# Tuning a nanobody against an actinomycete regulatory protein

A tyrosine on a helix, flanked by arginines and with glutamates and a tryptophan nearby, marks this site on a regulatory protein from Actinomycetes. The binder is a nanobody. All structures and binding changes here are computed by a predictive model, not measured.

Target, possibly one domain of the protein: MALLAGVPDDVRRGFAAQVLGPVLDHDVRSGTGLAETLATFLDESGSWSRTAARLHLHVNTVRYRIGRVEELTGRDLGSFSDRVDLYLALRSR

Starting nanobody: QVQLQESGGGSVQAGGSLRLSCVASGSTSSIHWMDWYRQAPGKQRELVAGITRSGRTIYGDFVKGRFTISRDNAKNTVYLQMDSLKPEDTAVYYCAAIVDLYGGDVEQYWGHGTQVTVSS

Here is the predicted structure of the unmutated complex.
């Protein structure tokens, strides 16, 4: 993302902490792969089945983890603008 | 640990409507997704709709806007409003719940099912 390369580090980290902080904190506490699952889900264009296949998980586990991401962030992964924000936050870590 | 009880099934003419309900009891605070599945004779069970406790919904492609899932978390109840019913919608409809287990695993619980019959 060429635009992100021009953003000061503290602004990028502040954005990532605001958007993804609860997800990252959850992953540290529980050892669960919410951030990895989110990144894969976005890479697979929101496909439940392709995400599950790529991570070698049952689709219900993917559905649960994405649902937890939505709860923790207040974002809707069915929304393109929310997907963009989450993608940028992942890249701003 | 979770029990699910469906109601609202029955017989209706094509083009008609039905509203299904599913009440959850037991360890309901751990329920994340509540879903409706259906199974016609000789066919595999298929997802009709799902809803999270925050209200995000998904639908099977065959629904085509004819069905609406909703959820009342205070009553631990999920609903399926079924409009413009077709004979091919005839099936047993099952309520299901995806439940958060300790350690980040999930478990799926099933109701007993309710019959929906759509006549020509």
């Amino acid at each position: 993302m060429a635009l992100l390369a021009g953003v000061p580090d503290d602004v990028r980290r502040g954005f990532a902490a605001q958007v993804l902080g609860p997800v990252l904190d959850h992953d540290v506490r529980s050892g669960t792969g919410l951030a990895e699952t989110l990144a894969t889900f976005l890479d697979e264009s929101g496909s439940w089945s392709r995400t599950a296949a790529r991570l070698h998980l049952h689709v219900n586990t993917v559905r649960y983890r994405i649902g937890r991401v939505e709860e923790l962030t207040g974002r809707d992964l069915g929304s393109f603008s929310d997907r963009v924000d989450l993608y940028l936050a992942l890249r701003s870590r | 640990q979770v029990q699910l009880q469906e109601s609202g099934g029955g017989s209706v003419q094509a083009g008609g409507s039905l509203r299904l309900s599913c009440v959850a009891s037991g360890s309901t605070s751990s329920i994340h997704w509540m879903d409706w599945y259906r199974q016609a004779p000789g066919k595999q069970r298929e997802l009709v709709a799902g809803i999270t406790r925050s209200g995000r919904t998904i639908y099977g492609d065959f629904v085509k806007g004819r069905f609406t899932i909703s959820r009342d978390n205070a009553k631990n109840t999920v609903y399926l409003q079924m409009d413009s019913l077709k004979p091919e919608d005839t099936a047993v409809y099952y309520c299901a719940a995806i439940v958060d287990l300790y350690g980040g695993d999930v478990e799926q619980y099933w109701g007993h099912g309710t019959q929906v019959t759509v006549s020509s």

Residues are numbered sequentially along each chain, not by an antibody scheme. The tyrosine is target Tyr64, initially contacted by binder His32, Asp100 and Val106. Each mutant is made from the running best and compared with it.

## I58F

Binder Ile58, in CDR2, only grazes target Trp48 and Arg63. Does I58F weaken or strengthen binding?

It strengthens predicted binding and becomes the running best. Phe58 rests against Trp48, which now also meets binder Trp33 in place of binder Arg56. An aromatic ring probably offers the tryptophan a broader surface than isoleucine does.

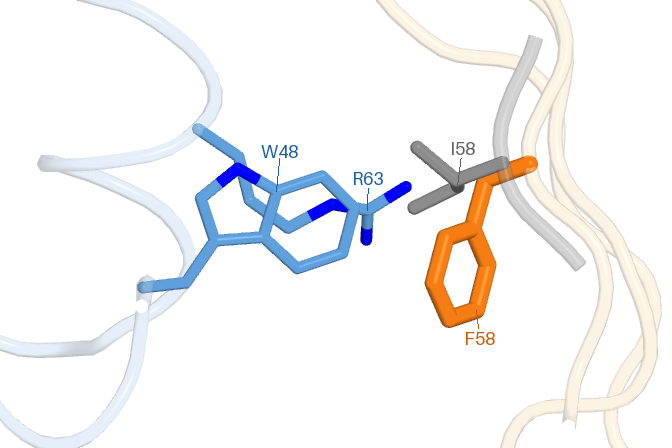
I58F beside target Trp48 and Arg63, with the old side chain gray, the new one orange and target residues blue. These views use one predicted model apiece and draw its polar contacts as dashes; the text follows the consensus of the predictions, so the two can differ.

## I98V/D100Y

In CDR3, binder Ile98 lies against target Asn60 and Arg63, while Asp100 touches and hydrogen-bonds to target Tyr64. Would I98V/D100Y outcompete the running best?

No, it is predicted to lose badly. The model cannot place it reliably, so its contacts are unknown. Trimming a packing side chain or exchanging a small acid for a bulky ring could each be responsible.

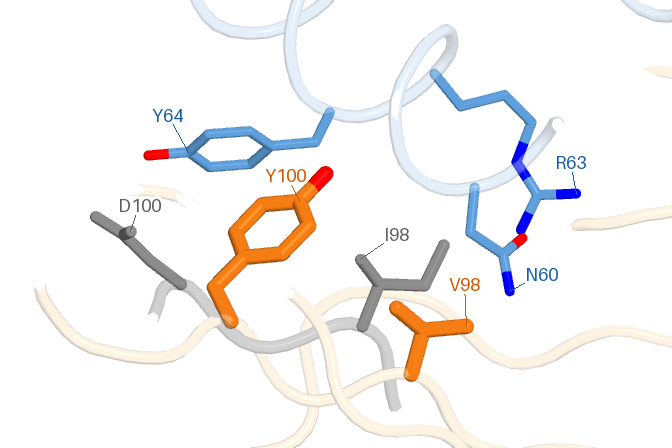
I98V/D100Y with target Asn60, Arg63 and Tyr64.

## R56G

Binder Arg56, in CDR2, forms salt bridges with target Glu70 and Asp76. True or false: R56G changes binding very little?

False; predicted binding deteriorates sharply, and no dependable complex emerges. Glycine removes the positive charge facing these acids and may also loosen the loop.

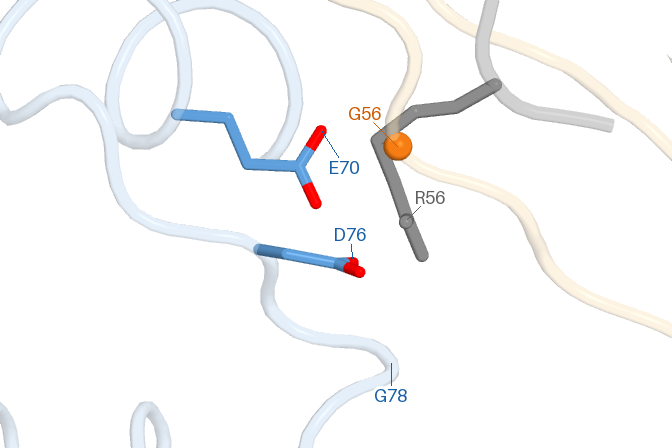
R56G near target Glu70, Asp76 and Gly78.

## D35Q

Binder Asp35, in CDR1, makes a salt bridge with target Arg63. What does D35Q do to binding?

It severely impairs modelled binding, leaving the nanobody's position uncertain. Glutamine can hydrogen-bond but is longer and neutral, which suggests that polarity alone does not satisfy Arg63.

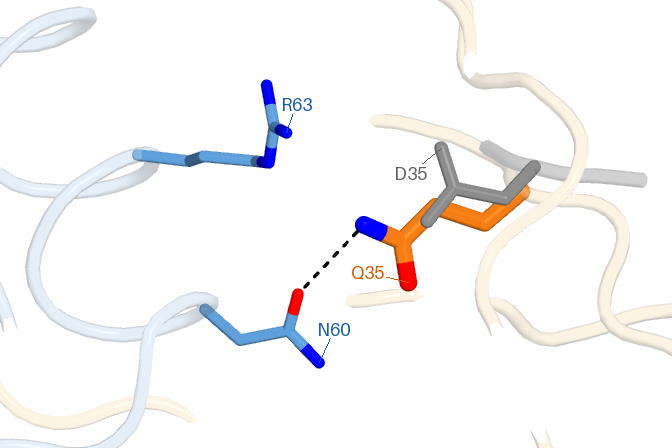
D35Q with target Asn60 and Arg63.

## R53Y/I98L

Binder Arg53, in CDR2, forms a salt bridge with target Glu71 but sits near the like charge of target Arg68. Binder Ile98 contacts target Asn60 and Arg63. Does R53Y/I98L weaken or strengthen binding?

It greatly weakens predicted binding, with no trustworthy arrangement to inspect. Losing the charge or moving the side-chain branch at 98 might hurt, but the two cannot be separated here.

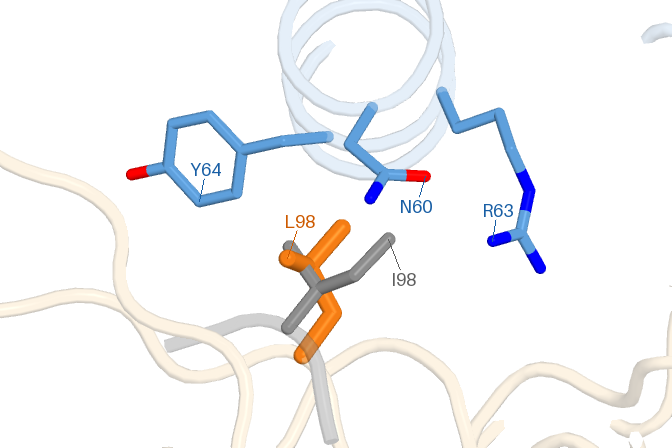
I98L among target Asn60, Arg63 and Tyr64.

## R53K

This swap keeps the positive charge with which binder Arg53 pairs with target Glu71. Would R53K outcompete the running best?

No, it is expected to lose by a wide margin. Lys53 hardly reaches Glu71, and binder Arg56 loses its packing against target Glu70. Lysine may retain the repulsion from target Arg68 without a salt bridge to offset it.

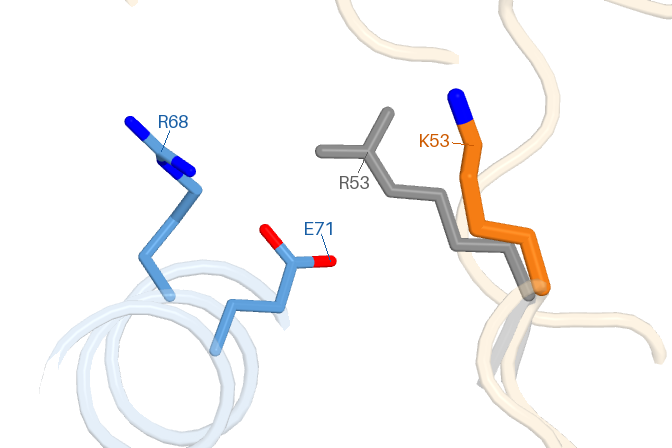
R53K beside target Arg68 and Glu71.

## D35I/V106P

Binder Asp35 pairs with target Arg63, and Val106, in CDR3, leans on target Asn60 and Tyr64. True or false: D35I/V106P leaves binding much as it is?

False; computed binding falls steeply, and the model finds no convincing fit. Isoleucine cannot form the salt bridge, and proline may distort CDR3, so either swap could contribute.

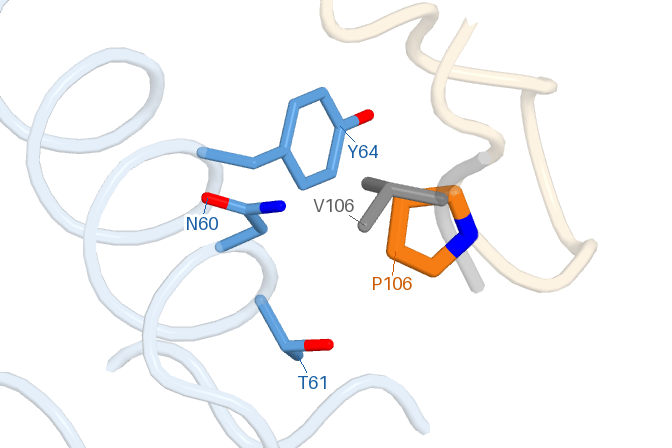
V106P laid onto the earlier design's pose, with target Asn60, Thr61 and Tyr64.

## V106A

Here binder Val106, which touches target Asn60 and Tyr64, shrinks to alanine. How does V106A affect binding?

It impairs predicted binding. Ala106 still touches both residues, and the backbone of binder Gly104 gains a hydrogen bond to target Arg65. These contacts do not explain the decline, though alanine may fill the space less fully.

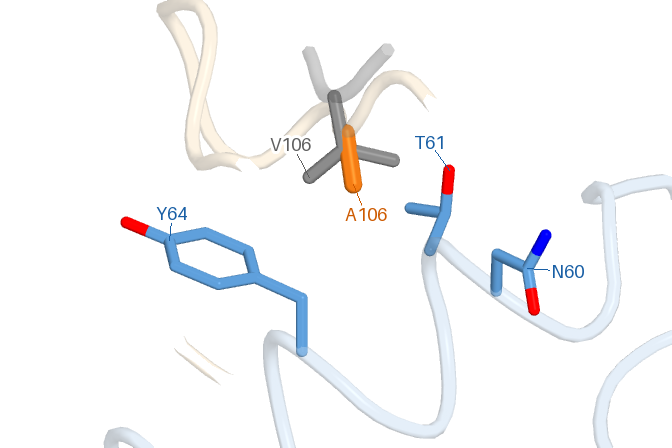
V106A near target Asn60, Thr61 and Tyr64.

## F58Y/D100E

Binder Phe58 rests on target Trp48, and binder Asp100 hydrogen-bonds to target Tyr64. Does F58Y/D100E weaken or strengthen binding?

It strengthens modelled binding, and both swaps enter the running best. Tyr58 and Glu100 keep their predecessors' contacts, so no new partner explains the gain. The longer acid might reach Tyr64 more comfortably, or the added hydroxyl might suit a partly exposed position, but neither swap can be credited alone.

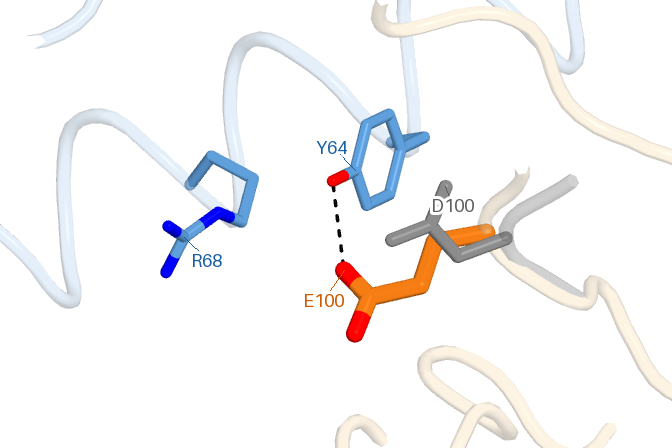
D100E with target Tyr64 and Arg68.

## Y58H/V106I

Binder Tyr58 lies against target Trp48, and binder Val106 against target Asn60 and Tyr64. Would Y58H/V106I outcompete the running best?

Plausibly not; they look evenly matched in the prediction, and the swaps are not kept. His58 still meets Trp48, Ile106 adds target Thr61 to its contacts, and binder His32 now touches target Arg68. A ring and a branched hydrophobic side chain seem adequate, although opposing effects could be cancelling.

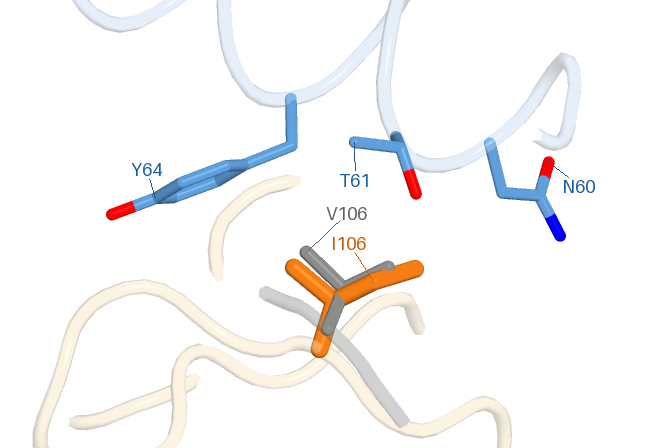
V106I among target Asn60, Thr61 and Tyr64.

## R53P

Binder Arg53 still pairs with target Glu71, close to target Arg68. True or false: R53P changes binding very little?

True, as modelled, so the running best keeps Arg53. Pro53 only brushes Glu71, while target Arg65 gains a hydrogen bond to the backbone of binder Gly104 and a salt bridge with binder Asp105. Unlike lysine, proline sheds the repulsion along with the Glu71 bridge, and this, with the new CDR3 contacts, may balance the loss.

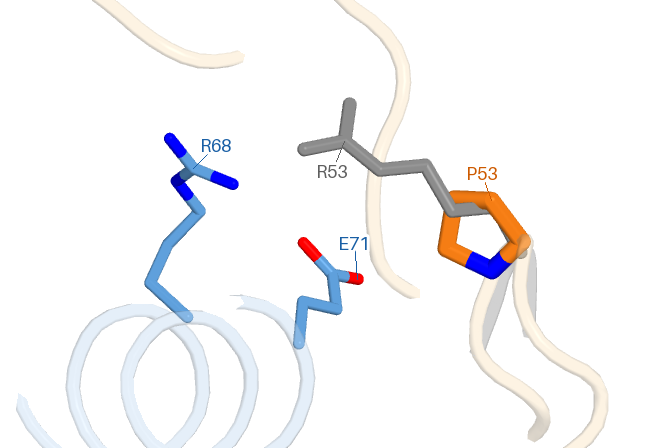
R53P beside target Arg68 and Glu71.

## D35I

Binder Asp35, the salt-bridge partner of target Arg63, now becomes isoleucine with no accompanying swap. What does D35I mean for binding?

It heavily impairs predicted binding, and the complex cannot be modelled with confidence. Since glutamine also fares badly, the short, negatively charged side chain is probably what Arg63 needs.

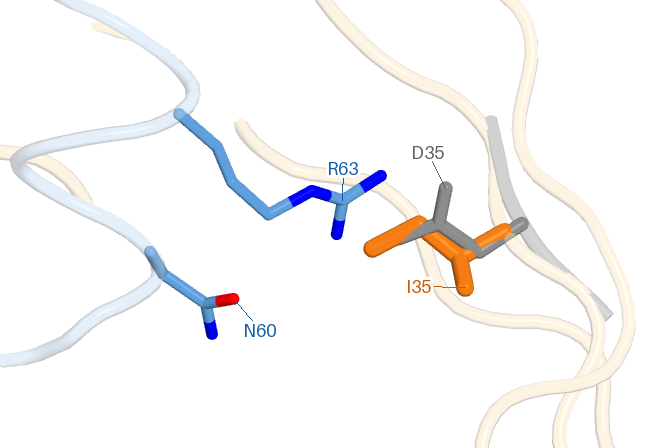
D35I laid onto the earlier design's pose, with target Asn60 and Arg63.

## H32N/E100L

Binder His32, in CDR1, touches target Tyr64 and Gly67 and hydrogen-bonds to target Glu71. Binder Glu100 hydrogen-bonds to Tyr64. Does H32N/E100L weaken or strengthen binding?

It weakens computed binding drastically, yielding no reliable placement. Asparagine gives up a ring and leucine cannot accept the hydrogen bond, so either may loosen the hold on Tyr64.

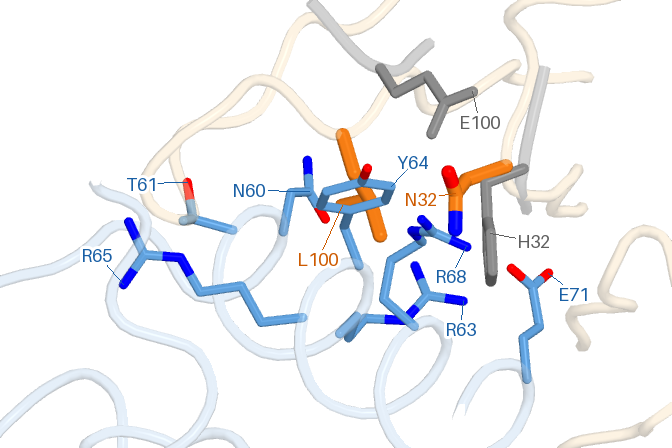
H32N/E100L laid onto the earlier design's pose, with target residues including Tyr64, Arg68 and Glu71.

## D105W

Binder Asp105, in CDR3, has no lasting contact with the target in the running best. Would D105W outcompete that design?

No, it is predicted to fall far behind, with no clear binding position. The contacts offer no explanation. Tryptophan might crowd or reshape the loop, or the acid might help by lying near target Arg65.

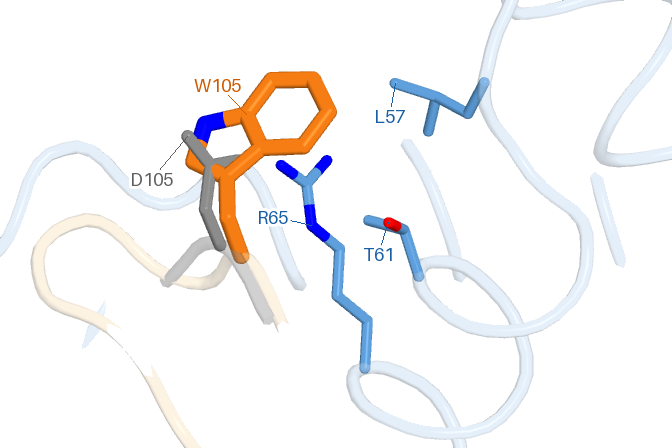
D105W near target Leu57, Thr61 and Arg65.

## I98T/V106D

Binder Ile98 and Val106 both touch target Asn60, and also meet target Arg63 and Tyr64, respectively. True or false: I98T/V106D makes little difference to binding?

False; predicted binding deteriorates greatly, and the geometry is left in doubt. Both swaps put polar groups where hydrocarbon sits, and stripping water from them at the interface may be costly. Their separate shares are unknown.

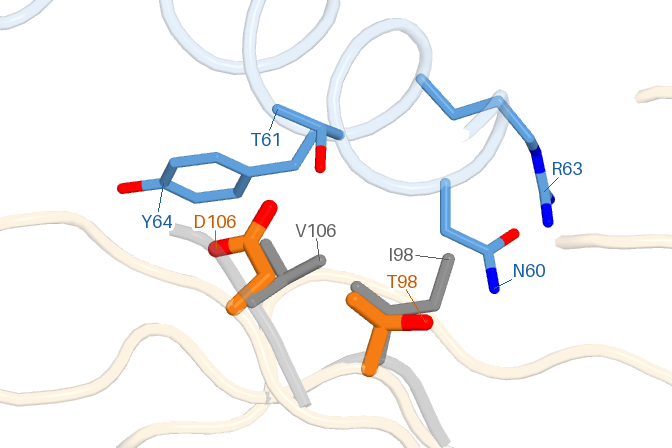
I98T/V106D laid onto the earlier design's pose, with target Asn60, Thr61, Arg63 and Tyr64.

## H32F

Binder His32 sits against target Tyr64 and Gly67 and hydrogen-bonds to target Glu71. What does H32F do to binding?

It improves predicted binding and joins the running best. Phe32 loses the hydrogen bond but lies across target Tyr64, Gly67, Arg68 and Glu71. Having no side chain, Gly67 probably leaves a hollow on the helix that the larger, more hydrophobic ring covers well.

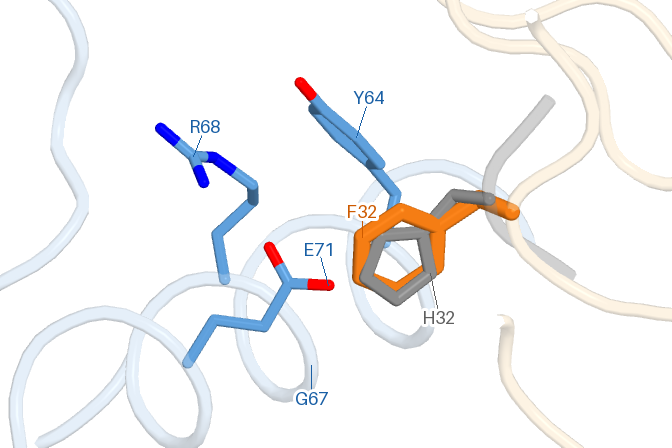
H32F with target Tyr64, Gly67, Arg68 and Glu71.

## The resulting design and what the target wants

The best design overall carries H32F/I58Y/D100E. Its interface is modelled with confidence, and its predicted binding is far better than the starting nanobody's.

Final nanobody: QVQLQESGGGSVQAGGSLRLSCVASGSTSSIFWMDWYRQAPGKQRELVAGITRSGRTYYGDFVKGRFTISRDNAKNTVYLQMDSLKPEDTAVYYCAAIVELYGGDVEQYWGHGTQVTVSS

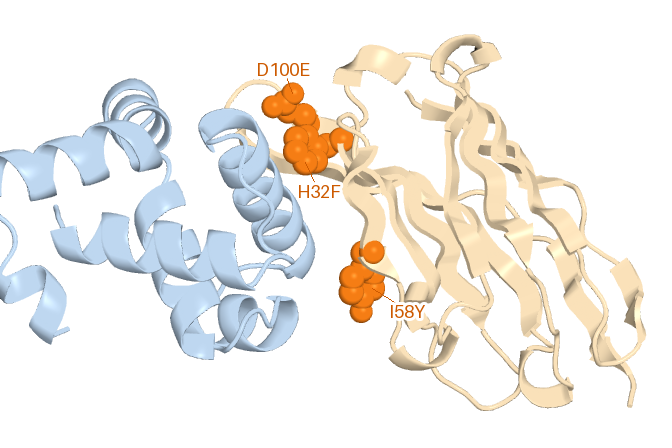
The whole final complex, with the target pale blue, the binder pale orange and side chains that differ from the start as orange spheres.

The predictions favor aromatic rings at two binder positions: phenylalanine at 32, over target Gly67, and tyrosine or a similar ring at 58, against target Trp48. They also favor matched charges, with binder Asp35 facing target Arg63 and binder Arg56 facing target Asp76.

Around target Asn60 and Tyr64, the preferred CDR3 has isoleucine at 98, an acid at 100 and valine or isoleucine at 106, although much of that evidence comes from paired swaps. Binder Trp33 and Gln108 hydrogen-bond to the target's Arg63 backbone and Asn60, respectively, but no swap tests them.

The predictions argue against removing the charges at binder positions 35 and 56, shrinking 106 to alanine, making 98 and 106 polar together, or putting tryptophan at 105. At 53 they accept arginine or proline but not lysine, so even a swap that preserves charge needs checking against its neighbors.